A nanobody against a PaaI family thioesterase

The surface this nanobody covers on its target, a bacterial PaaI family thioesterase, is made of a helix, the strands on either side of it and a few short loops. It offers exposed backbone as well as a mix of hydrophobic and polar side chains. All the structures and binding effects described here are computed, and none has been measured.

Target sequence: MRLLYLGDGEASFEAFPSRKFYNPQQRTHGGYAAALLDSAMGCAIFSRLGKESNFGTIELKVNFVRGIFAETGRLTCTGKVIHFGRRIQTAEARIIDAAGKLYAHGSGTFMVYNE

Starting nanobody: QVKLEESGGGLVQAGRSLRLSCAASEHLFDFFANGWFRQAPGKERESVAVIYDDDDSTSYADSVKGRFTISRDNAKKTLYLQMNSLKPEDTAVYYCAALRPRSIYRASWGQGTQVTVSS

This is the structural model for those sequences.
């Protein structure tokens, strides 16, 4: 996964799927998309933090729109903060290809533990 | 608890260069993302430069591209920001920050170092 942008409540990553992430049906495991989305959202939240913080995902919803295969090629995963509260943050993210096709999207709820 | 400590700030004339350092405590093992943020008087804090641990890919604010370079020395546990061709608009408190994903996300922030660029 390669960083494209991180700042101001947004993070974007470039990723190339591979067969090592396949499930038994020979397509990328749903956990692959979920991990990309969660990482982009977590980094987007990080960009808004200004002090020592421990935070974690308490809810992650993923919509799988298109199958991801090794042949899919370059994907861009972009996460954006929706709500940035003192204790609770929400974010959304999406995975698209170079043609703008949507592969997955989702939202997450995150909580700060050390306040 | 992870500690981040910035140094290298100061007063400098426009057009000159400055190098910021951020030392991490010996308790750091790996960072997911490491970066420099800044806050000018009366303005919101903004991302300046970030380096991603996975492949050392970087991201820069448009206002600093071509002038600032982020780098790190893992053996010294130190993050750097080389700031060339400084402008008065670069005047701000500069913060070092790091994000580490273990079982939860852990974000660490330094106390900040002042950079003042005079015309």
């Amino acid at each position: 996964m390669r960083l494209l942008y991180l700042g101001d409540g947004e993070a974007s990553f470039e990723a190339f799927p591979s067969r090592k992430f396949y499930n038994p049906q020979q397509r990328t495991h749903g956990g692959y998309a979920a991990a990309l989305l969660d990482s982009a959202m977590g980094c987007a939240i990080f960009s808004r933090l200004g002090k020592e913080s421990n935070f974690g995902t308490i809810e992650l919803k993923v919509n799988f729109v298109r199958g991801i295969f090794a042949e899919t090629g370059r994907l861009t995963c972009t996460g954006k903060v929706i709500h940035f509260g003192r204790r609770i943050q929400t974010a959304e993210a999406r995975i698209i290809d170079a043609a703008g096709k949507l592969y997955a999207h989702g939202s997450g709820t995150f909580m700060v533990y050390n306040e | 608890q992870v500690k981040l400590e910035e140094s290298g700030g100061g007063l400098v004339q426009a057009g000159r260069s400055l190098r910021l350092s951020c030392a991490a405590s010996e308790h750091l093992f790996d960072f997911f993302a490491n970066g420099w943020f800044r806050q000018a008087p009366g303005k919101e804090r903004e991302s300046v430069a970030v380096i991603y641990d996975d492949d050392d890919s970087t991201s820069y604010a448009d206002s600093v591209k071509g002038r600032f370079t982020i780098s790190r020395d893992n053996a010294k546990k130190t993050l750097y920001l080389q700031m060339n061709s400084l402008k008065p608009e670069d005047t701000a408190v500069y913060y070092c920050a790091a994000l580490r994903p273990r079982s939860i996300y852990r974000a660490s922030w330094g106390q900040g170092t002042q950079v003042t660029v005079s015309s």

Positions are numbered sequentially along each chain, without antibody numbering. Every mutation is in the binder, and each candidate is compared with the parent sequence, the best design up to that point.

Might the I to V mutation at position 104 be expected to make the nanobody bind more poorly? Prediction: No; binding should be similar. In CDR3, isoleucine rests against the target's N54 and Y113. Valine keeps Y113 and trades N54 for G56, so a slightly smaller hydrophobic group seems to serve. The parent sequence stays.

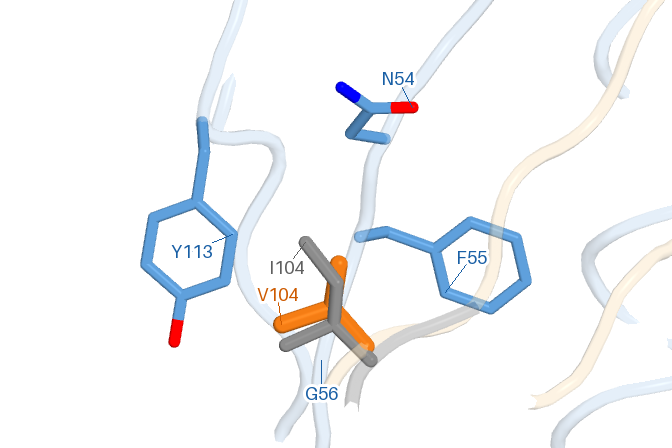
I to V at position 104 near target N54, G56 and Y113, with the old side chain gray, the new one orange and target residues blue. Dashes in these pictures mark polar contacts in a single prediction; only those that persist from model to model count as bonds in the text.

Is predicted binding diminished by Y to N at position 105? Prediction: Yes, greatly diminished. This CDR3 tyrosine hydrogen-bonds to the side chain and backbone of target D38, lies against G42 and F55, and pairs backbones with F55. With asparagine, the binder cannot be placed reliably. A short polar group probably cannot replace the ring's hydrophobic contact, and Y105 stays.

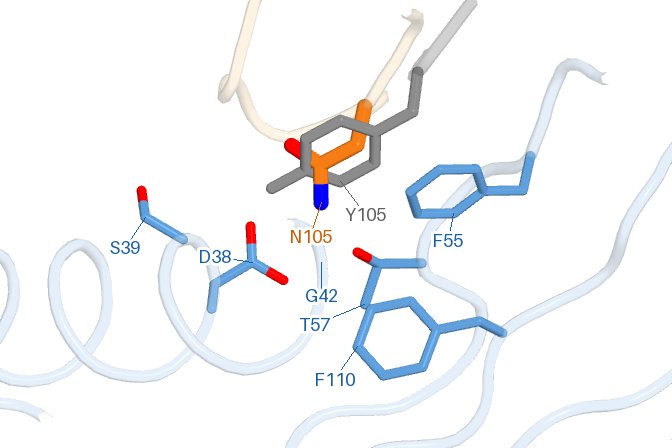
Y to N at position 105, with target D38, G42 and F55.

Do Y to A at position 52 and Y to F at position 105 together weaken or strengthen the modelled association? Prediction: They weaken it sharply, and no dependable complex emerges. Alanine removes the CDR2 ring that covers target M1, L3 and F13, while phenylalanine lacks the hydroxyl that can bond to D38. Either loss could be responsible, and neither mutation is kept.

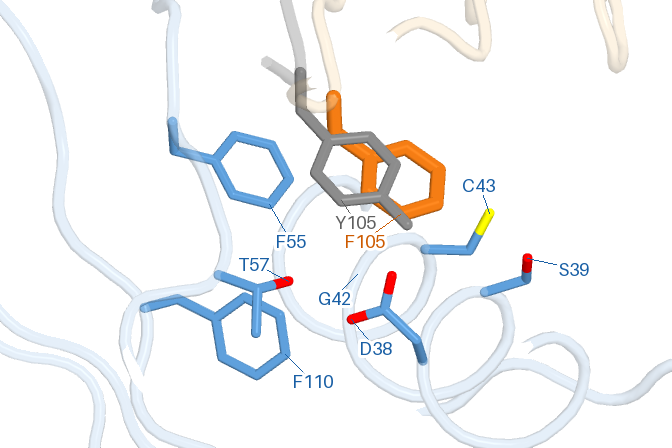
Y to F at position 105, with target D38, G42, C43 and F55.

Should the nanobody bind better with D to S at position 54? Prediction: No, about the same. The CDR2 aspartate hydrogen-bonds to the backbone of target M1, which serine only grazes. The binder's W109 also loses its bond to the backbone of target L49. Neither bond appears essential, and the parent sequence is unchanged.

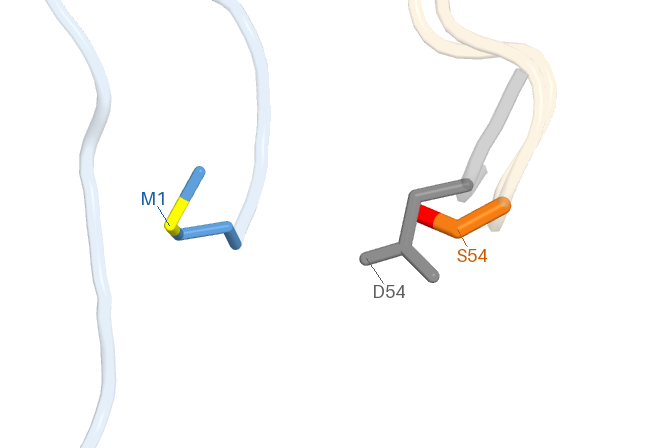
D to S at position 54, beside target M1.

Might A to D at position 98 be expected to give poorer binding? Prediction: Yes, far poorer, with no reliable binding arrangement. This CDR3 alanine only brushes target F46, so lost contact explains little. A charge near that hydrophobic ring may be costly, or aspartate may disturb the base of the loop. Alanine stays.

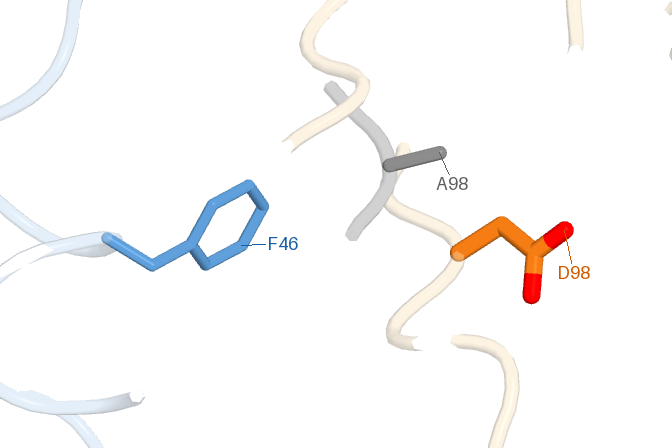
A to D at position 98, near target F46.

Is modelled binding diminished by L to M at position 99? Prediction: No, it is essentially undiminished. Leucine in CDR3 fits against target C43, F46 and F55, and methionine, also hydrophobic and similar in volume, reaches the same residues. The bond from binder W109 to target L49 disappears at no evident cost. With nothing gained, leucine stays.

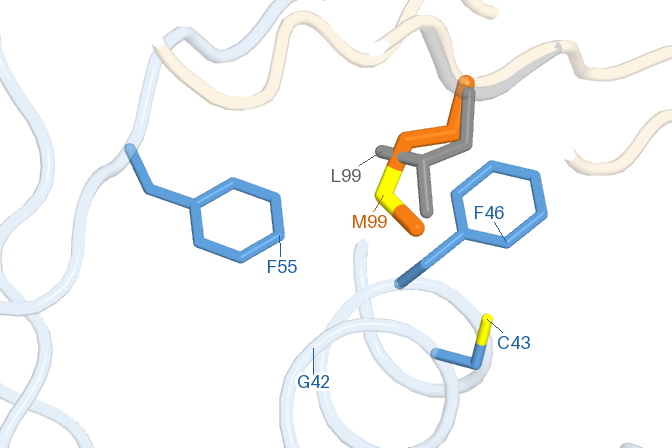
L to M at position 99, among target C43, F46 and F55.

Do I to G at position 104 and Y to F at position 105 weaken or strengthen the predicted association? Prediction: They weaken it greatly, leaving the binder's placement uncertain. Glycine removes the side chain that meets target N54 and Y113 and may loosen CDR3, while phenylalanine gives up the hydroxyl near D38. Their effects cannot be separated, and both are dropped.

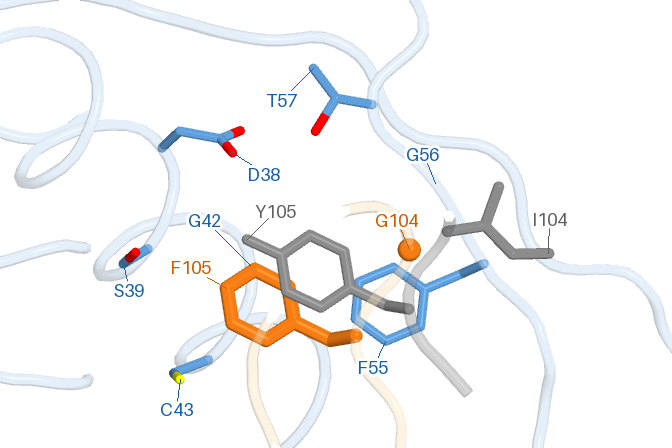
I to G at position 104 and Y to F at position 105, with target D38, F55 and G56.

Should the nanobody bind better with L to Y at position 99? Prediction: No, worse, and without a trustworthy structure. A rigid ring with a polar tip may be too much for the space among target C43, F46 and F55, which accepts leucine or methionine. The candidate is set aside.

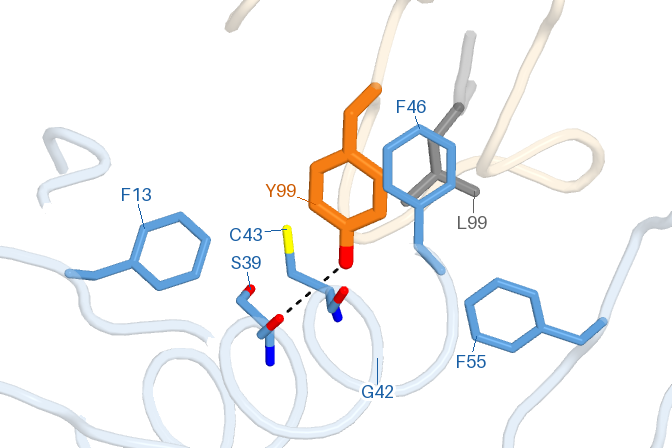
L to Y at position 99, with target C43, F46 and F55.

Might A to V at position 33 be expected to give poorer binding? Prediction: No; it should bind better. Alanine in CDR1 hardly reaches target L6 and F46, whereas valine sits firmly against F46. Its extra methyl groups probably fill a gap beside the ring. This candidate becomes the parent sequence.

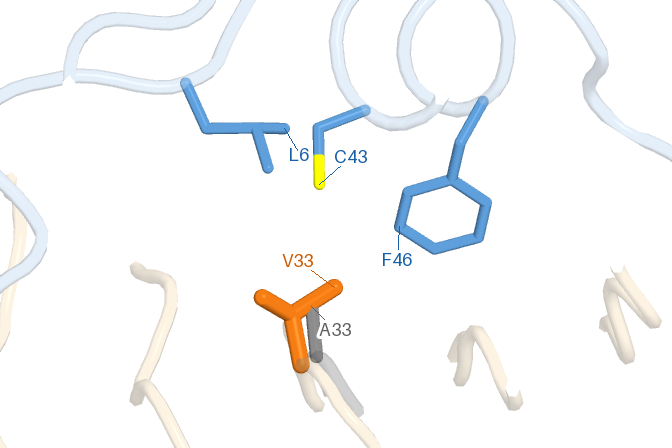
A to V at position 33, facing target L6, C43 and F46.

Is predicted binding diminished by L to V at position 99? Prediction: Yes, severely, and no convincing complex forms. Valine is hydrophobic but shorter, and it branches close to the backbone, so it may fall short of target C43, F46 and F55. Shape seems to matter as well as greasiness, and leucine is retained.

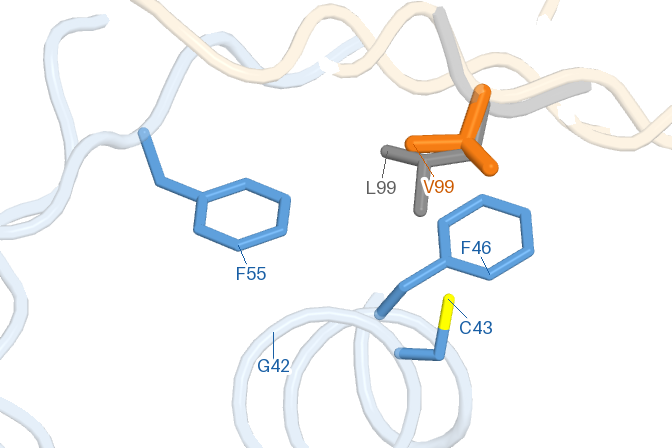
L to V at position 99, with target C43, F46 and F55.

Do V to T at position 50 and S to N at position 59 weaken or strengthen the modelled association? Prediction: They do neither. In CDR2, threonine keeps valine's contact with target L3. Asparagine hydrogen-bonds to the backbone of L3 and L4, which serine only skims in this parent. The new bonds may merely replace bonds to water, and the pair is not adopted.

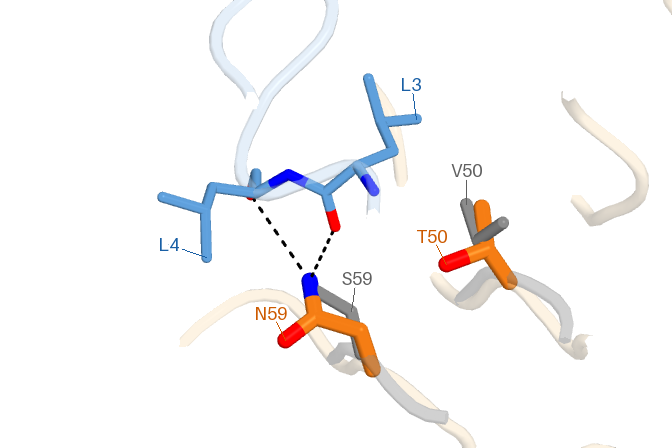
V to T at position 50 and S to N at position 59 beside target L3 and L4, with the old binder laid onto the new pose.

Should the nanobody bind better with Y to D at position 105? Prediction: No, worse. Tyrosine's contacts with target D38, G42 and F55 vanish. Aspartate instead bonds to N54 and Y113 and lies near the like-charged E115. The binder's I104 loses its contacts too, and gains by binder R45 and S103 apparently do not compensate. Tyrosine stays.

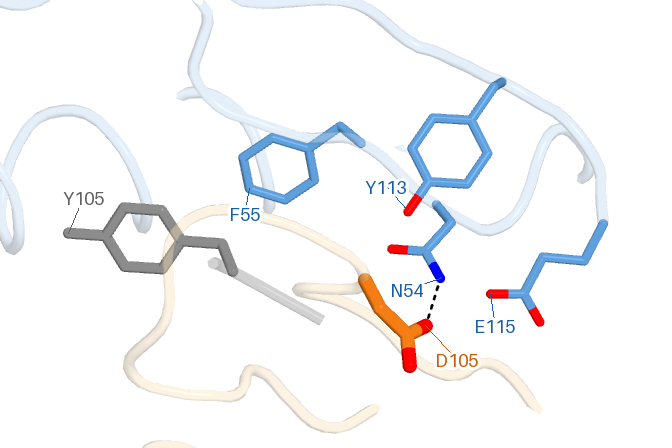
Y to D at position 105 with target N54, Y113 and E115, the old binder laid onto the new pose.

Might Y to M at position 52 and D to E at position 54 be expected to give poorer binding? Prediction: No; the pair should bind better. In this parent, tyrosine touches target M1 and R2, and methionine adds L3 and F13, perhaps because it can bend to fit. Glutamate, like aspartate, only grazes M1. Binder R45 and S59 gain bonds to the target backbone at R48 and L4, respectively. Neither mutation can be credited alone, and both enter the parent sequence.

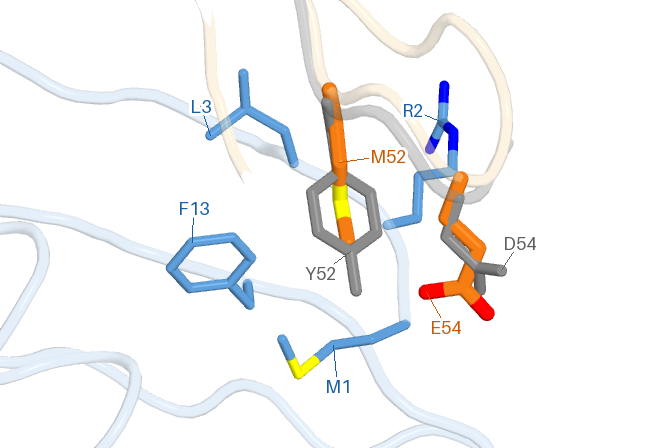
Y to M at position 52 and D to E at position 54, with target M1, R2, L3 and F13.

Is modelled binding diminished by S to A at position 59? Prediction: Yes, diminished. Alanine touches target L3 and L4 but cannot make serine's hydrogen bond to the L4 backbone. Binder V33 also loses L6 and F46, and binder D55 loses R2. A polar group here may help seat the binder along the strand, and serine stays.

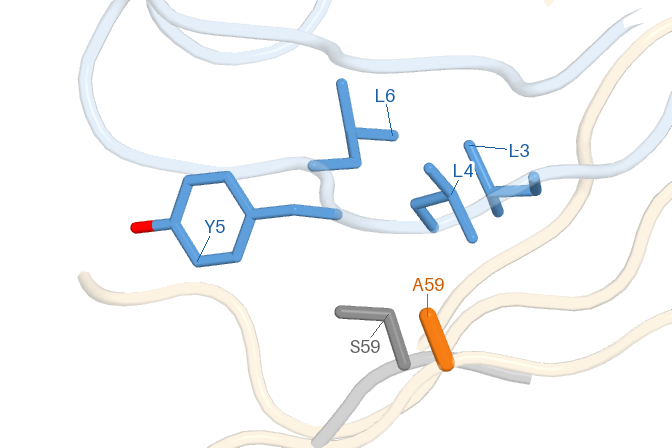
S to A at position 59, along target L3, L4, Y5 and L6.

Do E to K at position 54 and S to K at position 57 weaken or strengthen the predicted association? Prediction: They weaken it. Binder K54 makes no lasting contact. K57 still touches target R2 but loses serine's contact and backbone bond with L3. Added positive charge near R2 may also hurt, though the causes cannot be separated. Both mutations are dropped.

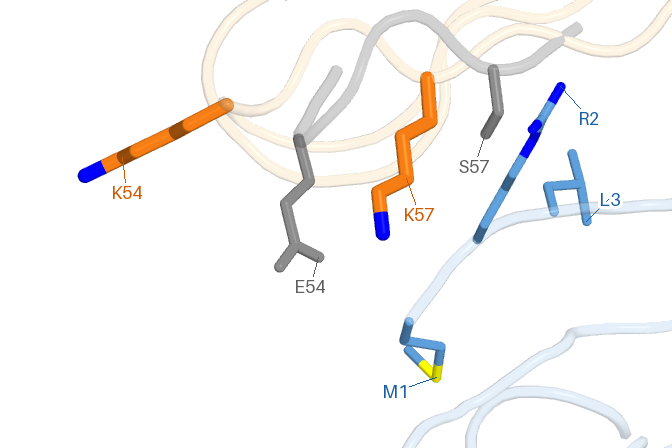
E to K at position 54 and S to K at position 57, near target M1, R2 and L3.

Should the nanobody bind better with V to N at position 50 and Y to L at position 105? Prediction: No, about the same. Asparagine keeps target L6 but loses L3. Leucine gives up D38 and G42 while preserving side-chain contact and backbone pairing with F55, and binder R106 gains a bond to target N54. In this combination the D38 bonds are dispensable, suggesting that hydrophobic contact with F55 matters more. The parent sequence stands.

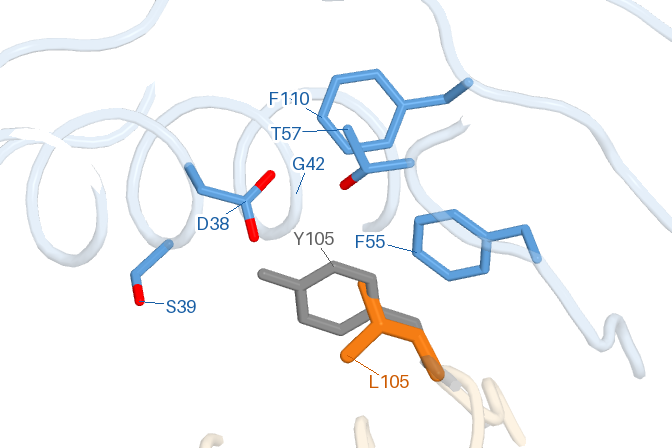
Y to L at position 105, with target D38, G42 and F55.

Might P to I at position 101 be expected to give poorer binding? Prediction: No; it should bind better. Neither residue makes lasting contact with the target. Binder F32 even loses target S39, and binder S59 loses its bond to L4, so that particular bond is not required. The contacts do not explain the gain, though removing proline may let CDR3 settle differently. The mutation is kept.

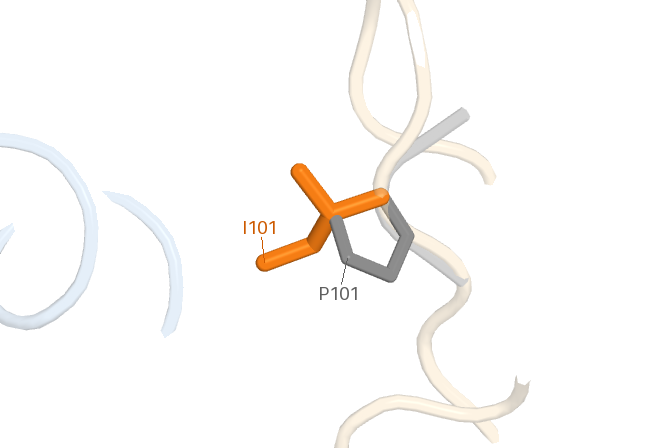
P to I at position 101, with no target residue close enough to be drawn.

The best design overall carries A to V at position 33, Y to M at position 52, D to E at position 54 and P to I at position 101. It is predicted to bind far better than the starting nanobody, and its interface is modelled with confidence.

Final nanobody: QVKLEESGGGLVQAGRSLRLSCAASEHLFDFFVNGWFRQAPGKERESVAVIMDEDDSTSYADSVKGRFTISRDNAKKTLYLQMNSLKPEDTAVYYCAALRIRSIYRASWGQGTQVTVSS

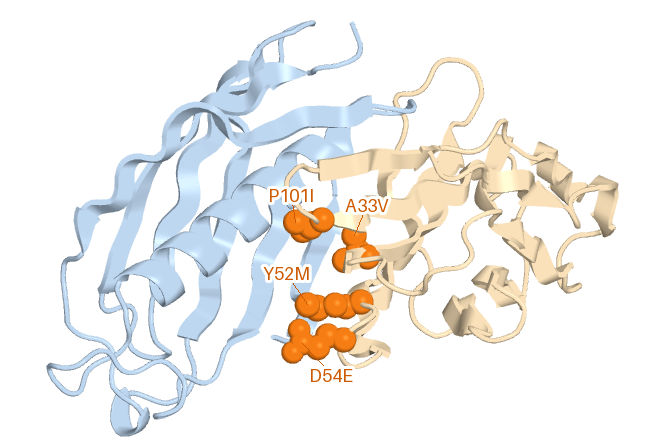
The whole final complex, with the target pale blue, the binder pale orange and side chains that differ from the start as orange spheres.

The predictions favor a binder that covers the target's C43, F46 and F55 with well-fitted hydrophobic side chains: valine at binder position 33, leucine or methionine at 99, and a large hydrophobic residue at 105 that pairs backbones with F55. Tyrosine is the best-supported choice there. Isoleucine or valine suits 104, and isoleucine is preferred to proline at 101. Along the target's first strand, they favor methionine at 52 together with glutamate at 54, and small polar residues at 57 and 59.

They argue against aspartate at 98, valine or tyrosine at 99, asparagine or aspartate at 105, alanine at 59, and paired lysines at 54 and 57. Phenylalanine at 105 remains unresolved, since it appears only alongside other mutations that strip away a side chain.